# Mutating a nanobody against a DUF1311 domain-containing protein

The target is a DUF1311 domain-containing protein from Sphingomonadaceae.

Target sequence: MKTFMLAAATIALTVPTMLGAQEWIPAQERRLSAGYNDCVKAADGVMPDTIQCTQAEHGKQDARLNQAYRMVMTRLSAARRGVLRNSQRDWIRERDGTCQRRWDEAGGGQASDLEQSSCLLRQTIARTMWLERYR

Starting nanobody, numbered sequentially along the chain: QVKLQESGGGLVQPGESLTLSCAVSVRILSLFGLGWYRQAPGKQREMVASISRRGKTNYLDSVKGRFTVSRDNTKNTVKLQMNSLKPEDTAIYYCNALDLERPYPVLYWGQGTQVTVSS

Folding the sequences together gives this model.
């Protein structure tokens, strides 16, 4: 019996096609502004314009996040305000780290900018919704 | 599931031509923005050529006049004609597709194909 050793383990690290997908749920999608949808449609697949649309929408959603956070803070006890403040700081670091990894995985340039801005946008919407339901 | 497969890479001499092709496994290619990117060792991935859903093209300045991007929505392909190749064009070339029919843009990549222009 001849034993052939070694299937060559080919480790070719390329950007896999799965890196282009985002895990959105319908409730999050409904939070996207009409202005964002119009902007993306007008961009017509042009990458720099699509990035600008996404970054602008993230700016709007970041403002909504900050408003939701302030509204919750007015309702909490001093002890619970401290807990939420620490949670928010931790969440910001986690969001920024996760979305930086998406930038790195896309290889740099315009493609990475779209992946990072899309990541920031989705996570900011998700956190805003969580804060709105915070007791 | 969107899949992209590049072909047509290889080793060529300066001044020669190559045609890269990318097969895109979708039902309706006309819904996608398409492009070609490249990455040389130690460099960031850069856009080489793009073609919008309506067929508007854009090129990296250093390839303008030498490279031509085209799309065939019935054959589900995007092509990059590369003429007058230079050693500086040596890189892995990737096709990509940007899905604009979802509520948010979704970006898909191919595996890449090596283009080497000897010095």
């Amino acid at each position: 019996m001849k034993t052939f050793m070694l299937a060559a383990a080919t480790i070719a690290l390329t950007v896999p096609t799965m890196l282009g997908a985002q895990e959105w749920i319908p409730a999050q999608e409904r939070r996207l502004s009409a202005g964002y949808n119009d902007c993306v449609k007008a961009a017509d697949g042009v990458m720099p314009d699509t990035i600008q649309c996404t970054q602008a929408e993230h700016g709007k959603q970041d403002a909504r996040l900050n408003q939701a956070y302030r509204m919750v803070m007015t309702r909490l006890s001093a002890a619970r305000r401290g807990v939420l403040r620490n949670s928010q700081r931790d969440w910001i670091r986690e969001r920024d780290g996760t979305c930086q990894r998406r930038w790195d995985e896309a290889g740099g340039g315009q493609a990475s900018d779209l992946e990072q801005s899309s990541c920031l946008l989705r996570q900011t919407i998700a956190r805003t919704m969580w804060l709105e339901r915070y007791r | 599931q969107v899949k992209l497969q590049e072909s047509g890479g290889g080793l060529v001499q300066p001044g020669e031509s190559l045609t890269l092709s990318c097969a895109v496994s979708v039902r309706i290619l006309s819904l996608f923005g398409l492009g070609w990117y490249r990455q040389a060792p130690g460099k960031q991935r850069e856009m080489v050529a793009s073609i919008s859903r309506r067929g508007k093209t854009n090129y990296l300045d250093s390839v303008k006049g030498r490279f031509t991007v085209s799309r065939d929505n019935t054959k589900n392909t995007v092509k990059l004609q590369m003429n007058s190749l230079k050693p500086e064009d040596t890189a892995i070339y990737y096709c990509n597709a940007l899905d604009l029919e979802r509520p948010y843009p979704v970006l898909y990549w191919g595996q890449g194909t090596q283009v080497t222009v000897s010095s």

All structures and binding changes described here are computed predictions, and none has been confirmed by measurement.

## Round 1

How does predicted binding shift, if at all, with Arg53Leu + Leu98Ala?

It shifts downward, so the starting design remains the parent, the best design so far. The binder loses a positive charge in CDR2 and most of a hydrophobic side chain in CDR3. Neither design can be placed reliably on the target, so contacts cannot explain the drop.

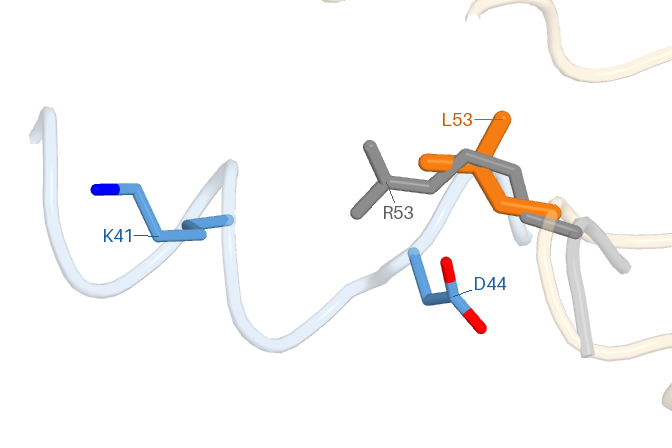
Arg53Leu near target Lys41 and Asp44, with the old side chain in gray, the new one in orange and target residues in blue. The close-ups each come from a single predicted structure, whose polar contacts are dashed; a bond that most other predictions lack is treated as absent in the text.

## Round 2

Up, down or flat: how is Pro103Thr + Leu107Glu expected to affect binding?

Flat, and the parent stays. These CDR3 mutations replace a rigid proline with a small polar residue and a leucine with an acid. The binding position remains uncertain, leaving no dependable contacts to compare.

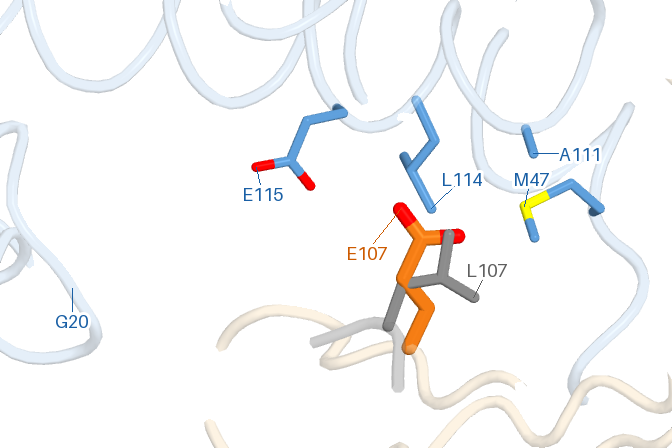
Leu107Glu with target Met47, Ala111, Leu114 and Glu115.

## Round 3

How would you characterise the predicted outcome of Pro105Val?

Binding is essentially unchanged, and the mutation is not kept. Unlike the parent, this variant has a defined position: in CDR3, Val105 rests against target Val40, Thr50 and Leu114, and its backbone hydrogen-bonds to target Tyr36. Valine suits that largely nonpolar surface, but plausible contacts need not bring a predicted gain.

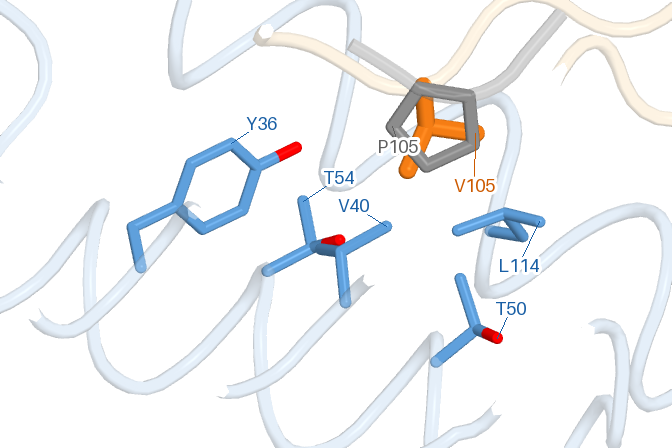
Pro105Val with target Tyr36, Val40, Thr50 and Leu114.

## Round 4

Is Leu107Gln predicted to bind worse than the parent?

No, it is far better and becomes the parent. Where leucine had no reliable placement, Gln107 lies against target Met47, Ala111 and Leu114 and hydrogen-bonds to Glu115 and the Ala111 backbone.

Glutamine's methylenes can cover nonpolar surface while its amide donates hydrogen bonds, which probably helps anchor CDR3. The glutamate of round 2 would lack those donors and face a like charge in target Glu115, though it was not tried alone.

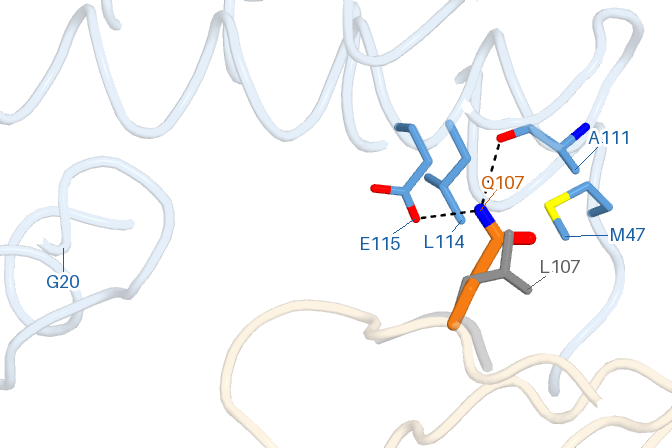
Leu107Gln with target Met47, Ala111, Leu114 and Glu115.

## Round 5

Which way, if any, does modelled binding move with Leu98Thr?

It moves sharply downward, so the parent is retained. Leu98, in CDR3, sits against target Gly45 and Thr50, whereas the threonine variant has no dependable placement. A shorter, more polar side chain probably cannot fill this space, and the alanine of round 1 fits that reading.

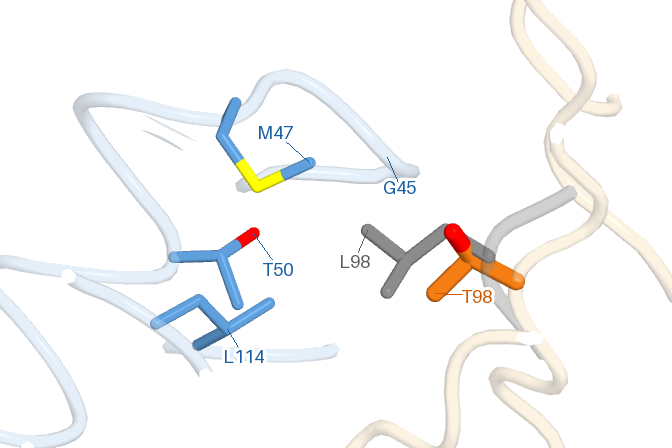
Leu98Thr with target Gly45, Met47, Thr50 and Leu114.

## Round 6

Does Leu98Pro + Pro105Ser send predicted binding up, down or neither?

Down, by a lot, and both are discarded. In the parent, Leu98 meets target Gly45 and Thr50, while Pro105 meets target Val40 and Thr50. The variant's position becomes uncertain. Losing leucine was already costly alone, so this result cannot show whether serine at 105 adds harm.

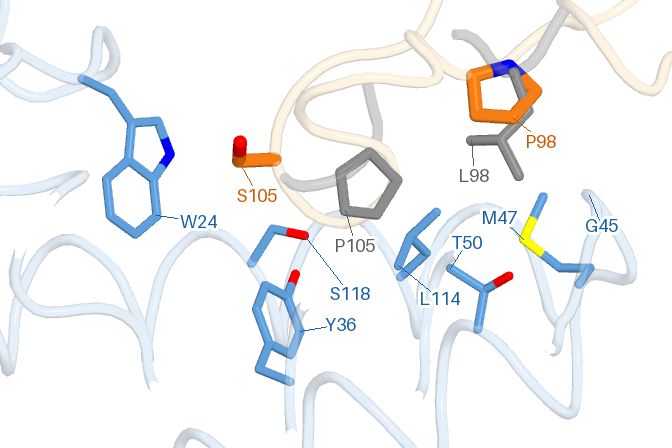
Leu98Pro + Pro105Ser laid onto the parent's pose, with target Tyr36, Gly45, Thr50 and Leu114.

## Round 7

What binding outcome is predicted for Arg53His?

Greatly impaired binding, so arginine stays. From CDR2, Arg53 lies along target Asp44, forming a salt bridge and a backbone-to-backbone hydrogen bond with it, and also bonds to the backbone of target Lys41. With histidine, no reliable arrangement emerges. Being shorter and mostly uncharged, it probably cannot match arginine's hold on this acidic loop.

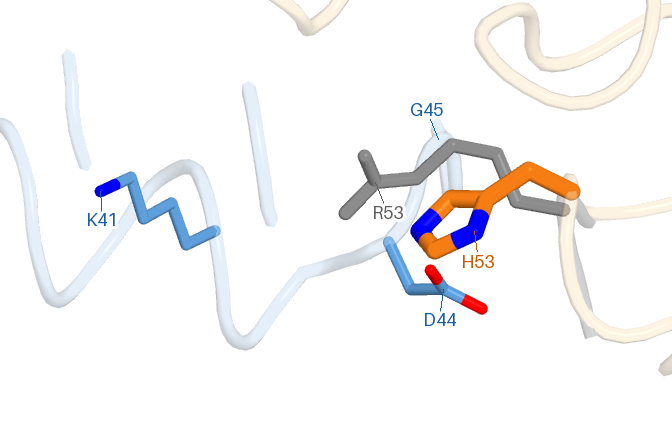
Arg53His laid onto the parent's pose, with target Lys41, Asp44 and Gly45.

## Round 8

Is Pro103His expected to be a weaker binder than the parent?

No, the two are comparable, and the parent stands. Pro103 leans on target Glu29, while histidine only grazes Glu29, Leu32, Tyr36 and Asn37. This suggests that neither side chain contributes much at this point in CDR3.

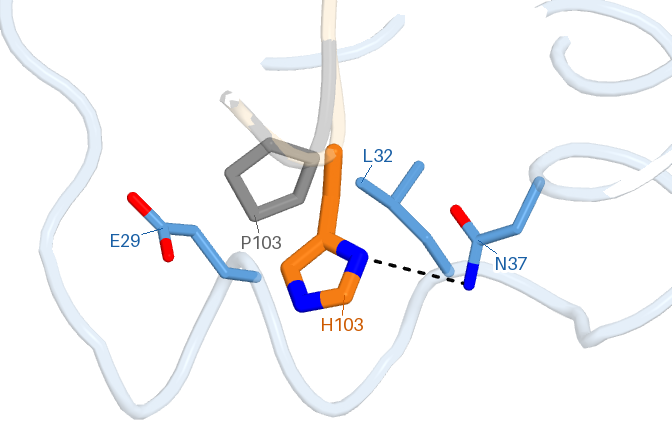
Pro103His with target Glu29, Leu32 and Asn37.

## Round 9

How does computed binding shift, if at all, with Asn58Tyr + Pro103Gly?

It shifts upward, and this variant becomes the parent. In CDR2, Asn58 had no lasting contact, but tyrosine's larger ring reaches target Val46. Gly103 gives up proline's packing against target Glu29 and merely brushes that area.

Elsewhere, binder Leu98 gains target Leu114, binder Leu100 moves from target Asp44 to Val40, and binder Gln39 bonds to the target's Gly107 backbone. Added hydrophobic contact and a more flexible CDR3 could both help, but their effects cannot be separated.

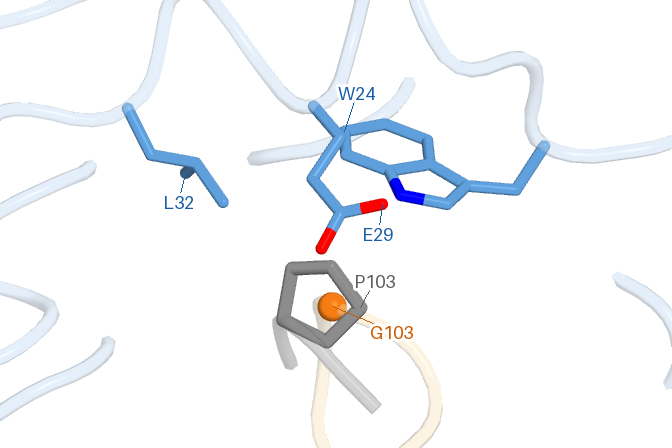
Pro103Gly with target Trp24, Glu29 and Leu32.

## Round 10

Up, down or flat: what is the binding prediction for Asn96Asp + Tyr104Gly?

Down, steeply, and neither CDR3 mutation is kept. Asn96 hardly reaches target Met47, whereas Tyr104 lies against target Trp24 and Arg122. The variant no longer settles convincingly on the target. Removing the aromatic ring is a plausible cause, although the new charge at 96 may also matter.

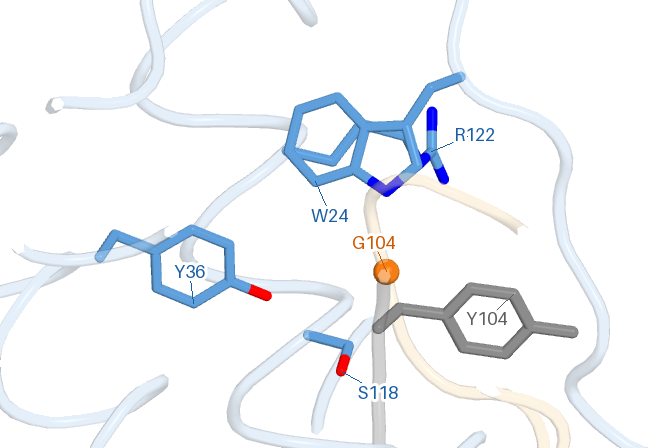
Tyr104Gly with target Trp24, Tyr36, Ser118 and Arg122.

## Round 11

How would you describe the modelled effect of Tyr104Phe + Gln107Leu?

Binding is about unchanged, so the parent stays. Phe104 leaves target Trp24, keeps Arg122 and adds Gln28, Glu29, Leu32, Leu121 and Ile125, while the backbone of binder Gly103 bonds to target Tyr36. Leu107 preserves glutamine's nonpolar contacts but loses its hydrogen bonds to target Ala111 and Glu115. A gain at one position may be masking a loss at the other.

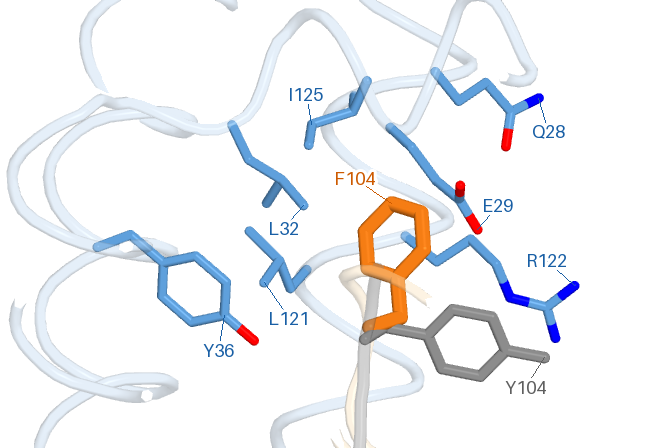
Tyr104Phe with target Gln28, Glu29, Leu32, Leu121, Arg122 and Ile125.

## Round 12

Is Tyr104Phe alone predicted to bind worse than the parent?

No, it is better and is carried forward. The ring again leaves target Trp24 to settle among Gln28, Glu29, Leu32, Leu121, Arg122 and Ile125. Binder Gly103 again bonds to target Tyr36, and binder Pro105 now rests on target Ser118.

Without a hydroxyl to accommodate, the ring probably fits better among these leucine and isoleucine side chains. The comparison also suggests that Gln107Leu cancelled this benefit in round 11.

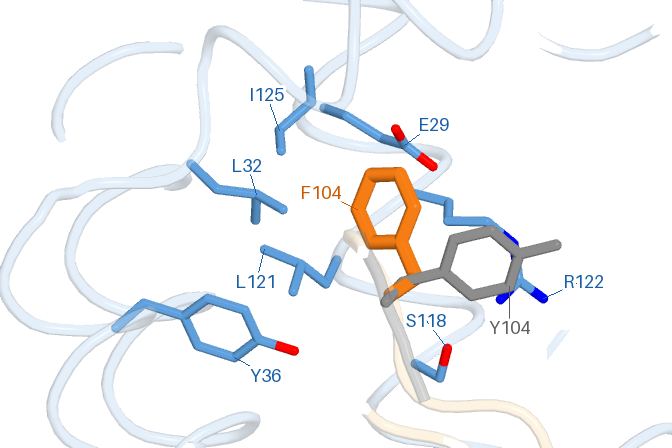
Tyr104Phe with target Leu32, Tyr36, Ser118, Leu121, Arg122 and Ile125.

## Round 13

Does Asn96Gln + Leu100Val shift predicted binding, and if so, which way?

It shifts upward, giving a new parent. Gln96, like asparagine, only skims target Met47. The more compact Val100 keeps leucine's contact with target Val40 and adds Gly45.

The framework contacts also rearrange. Binder Tyr37 now touches and hydrogen-bonds to target Gln110, while binder Gln39 and Arg45 lose some contact with target Gly107. In CDR3, Pro105 loses a backbone bond to target Ser118. A snugger fit at 100 is plausible, but neither mutation was tried alone.

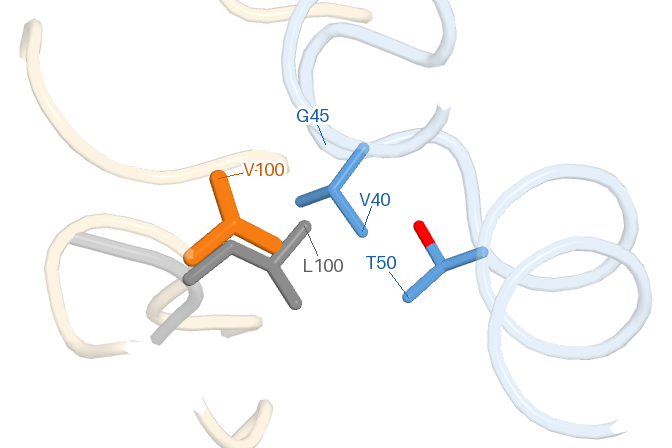
Leu100Val with target Val40, Gly45 and Thr50.

## Round 14

With Arg54Lys + Gly103Pro, is modelled binding up, down or flat?

Flat, and the parent is unchanged. In CDR2, Lys54 retains arginine's packing and backbone bond with target Asp44 but loses the salt bridge. Pro103 keeps the backbone bond to target Tyr36 and adds contact with Glu29 and Leu32.

Elsewhere, binder Met47 gains target Pro48, binder Arg45 loses its backbone bond to target Gly107, and binder Pro105 leaves target Leu114. These changes may offset one another, or each may matter little.

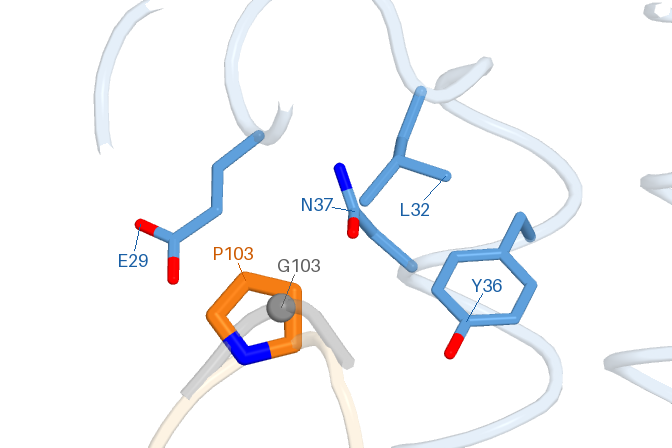
Gly103Pro with target Glu29, Leu32, Tyr36 and Asn37.

## Round 15

What is the expected binding outcome of Arg53Gly + Gly103Tyr?

Severely impaired binding, so both are dropped. Gly53 keeps the backbone bonds to target Asp44 but has no side chain to lay against it. Tyr103 touches target Glu29 and loses the backbone bond to Tyr36. Binder Arg102 also loses its salt bridge to target Glu29, and binder Val100 leaves target Gly45.

Losing Arg53 fits rounds 1 and 7, but the bulky tyrosine may share responsibility by displacing CDR3.

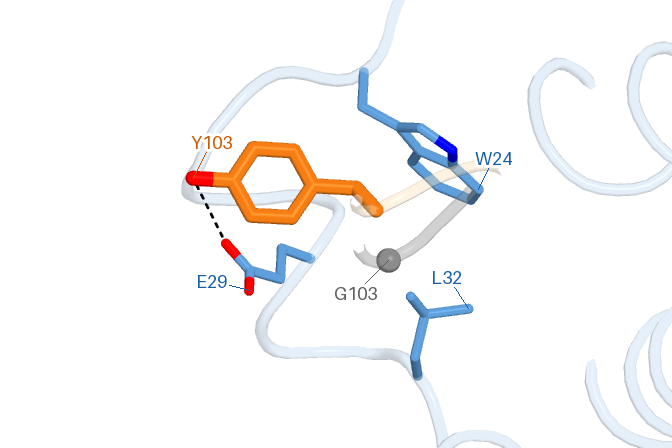
Gly103Tyr with target Trp24, Glu29 and Leu32.

## Round 16

Is Gly33Gln + Ser52Phe predicted to bind worse than the parent?

Yes, far worse, and the parent is kept. In CDR1, position 33 makes only glancing contact with target Gly45 either way. In CDR2, Phe52 spreads over target Asp44, Gly45 and Val46 but sacrifices serine's hydrogen bond to Asp44.

Binder Arg53 loses its backbone-to-backbone bond with that aspartate, and binder Tyr37 leaves target Gln110, while the contacts lost in round 13 return. The added bulk probably disturbs the fit around the target's loop, although either mutation could contribute.

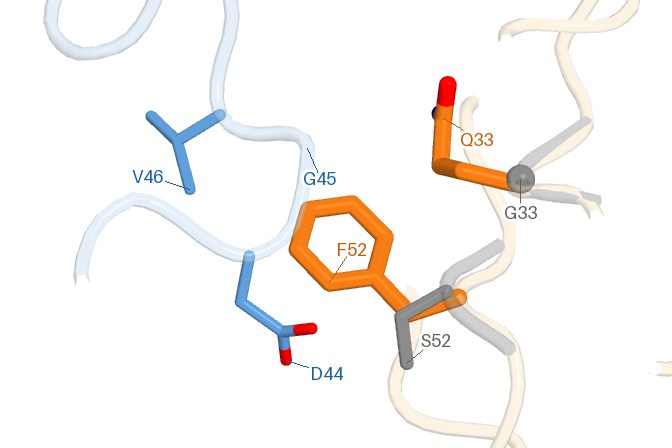
Gly33Gln + Ser52Phe, with the parent laid onto the new pose, near target Asp44, Gly45 and Val46.

## What this target wants from a binder

The best design comes from round 13 and carries Asn58Tyr + Asn96Gln + Leu100Val + Pro103Gly + Tyr104Phe + Leu107Gln. It is predicted to bind far better than the start, with a confidently modelled interface.

Final sequence: QVKLQESGGGLVQPGESLTLSCAVSVRILSLFGLGWYRQAPGKQREMVASISRRGKTYYLDSVKGRFTVSRDNTKNTVKLQMNSLKPEDTAIYYCQALDVERGFPVQYWGQGTQVTVSS

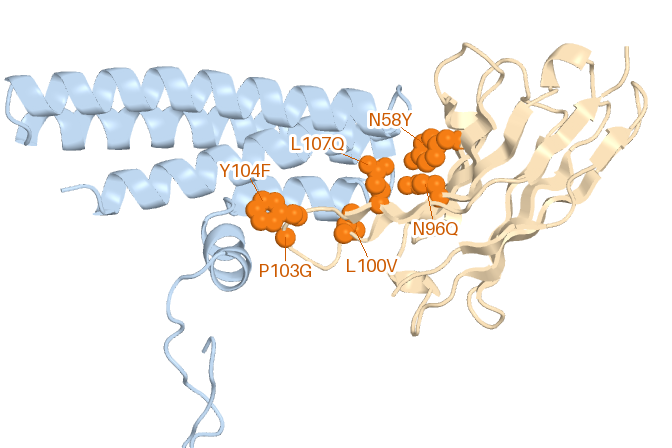
The final complex, with the target in pale blue, the binder in pale orange and side chains that differ from the start as orange spheres.

Against the target's helices, the predictions favor a mostly hydrophobic CDR3 with well-placed polar groups. The clearest gains come from glutamine at 107, bonding to target Ala111 and Glu115, and phenylalanine at 104, beside target Leu32, Leu121 and Ile125. Binder Leu98, Val100 and Pro105 cover the surface around target Val40, Gly45, Thr50 and Leu114, while binder Arg102 pairs with target Glu29. Position 103 bonds to target Tyr36 through its backbone and accepts glycine or proline.

Around the target's Asp44 loop, the predictions favor a polar, positively charged CDR2: a small hydrogen-bonding serine at 52, arginine at 53, and arginine or possibly lysine at 54. Binder Tyr58 covers neighbouring target Val46. Framework Tyr37, Gln44, Arg45 and Trp109 complete the interface along the target's Gly107 to Ala111 stretch.

The predictions argue against replacing binder Arg53, shortening Leu98 or giving up the amide at 107. Removing the ring at 104, placing tyrosine at 103 and adding bulk at 33 and 52 also look unfavorable, though these were tried only in pairs of mutations.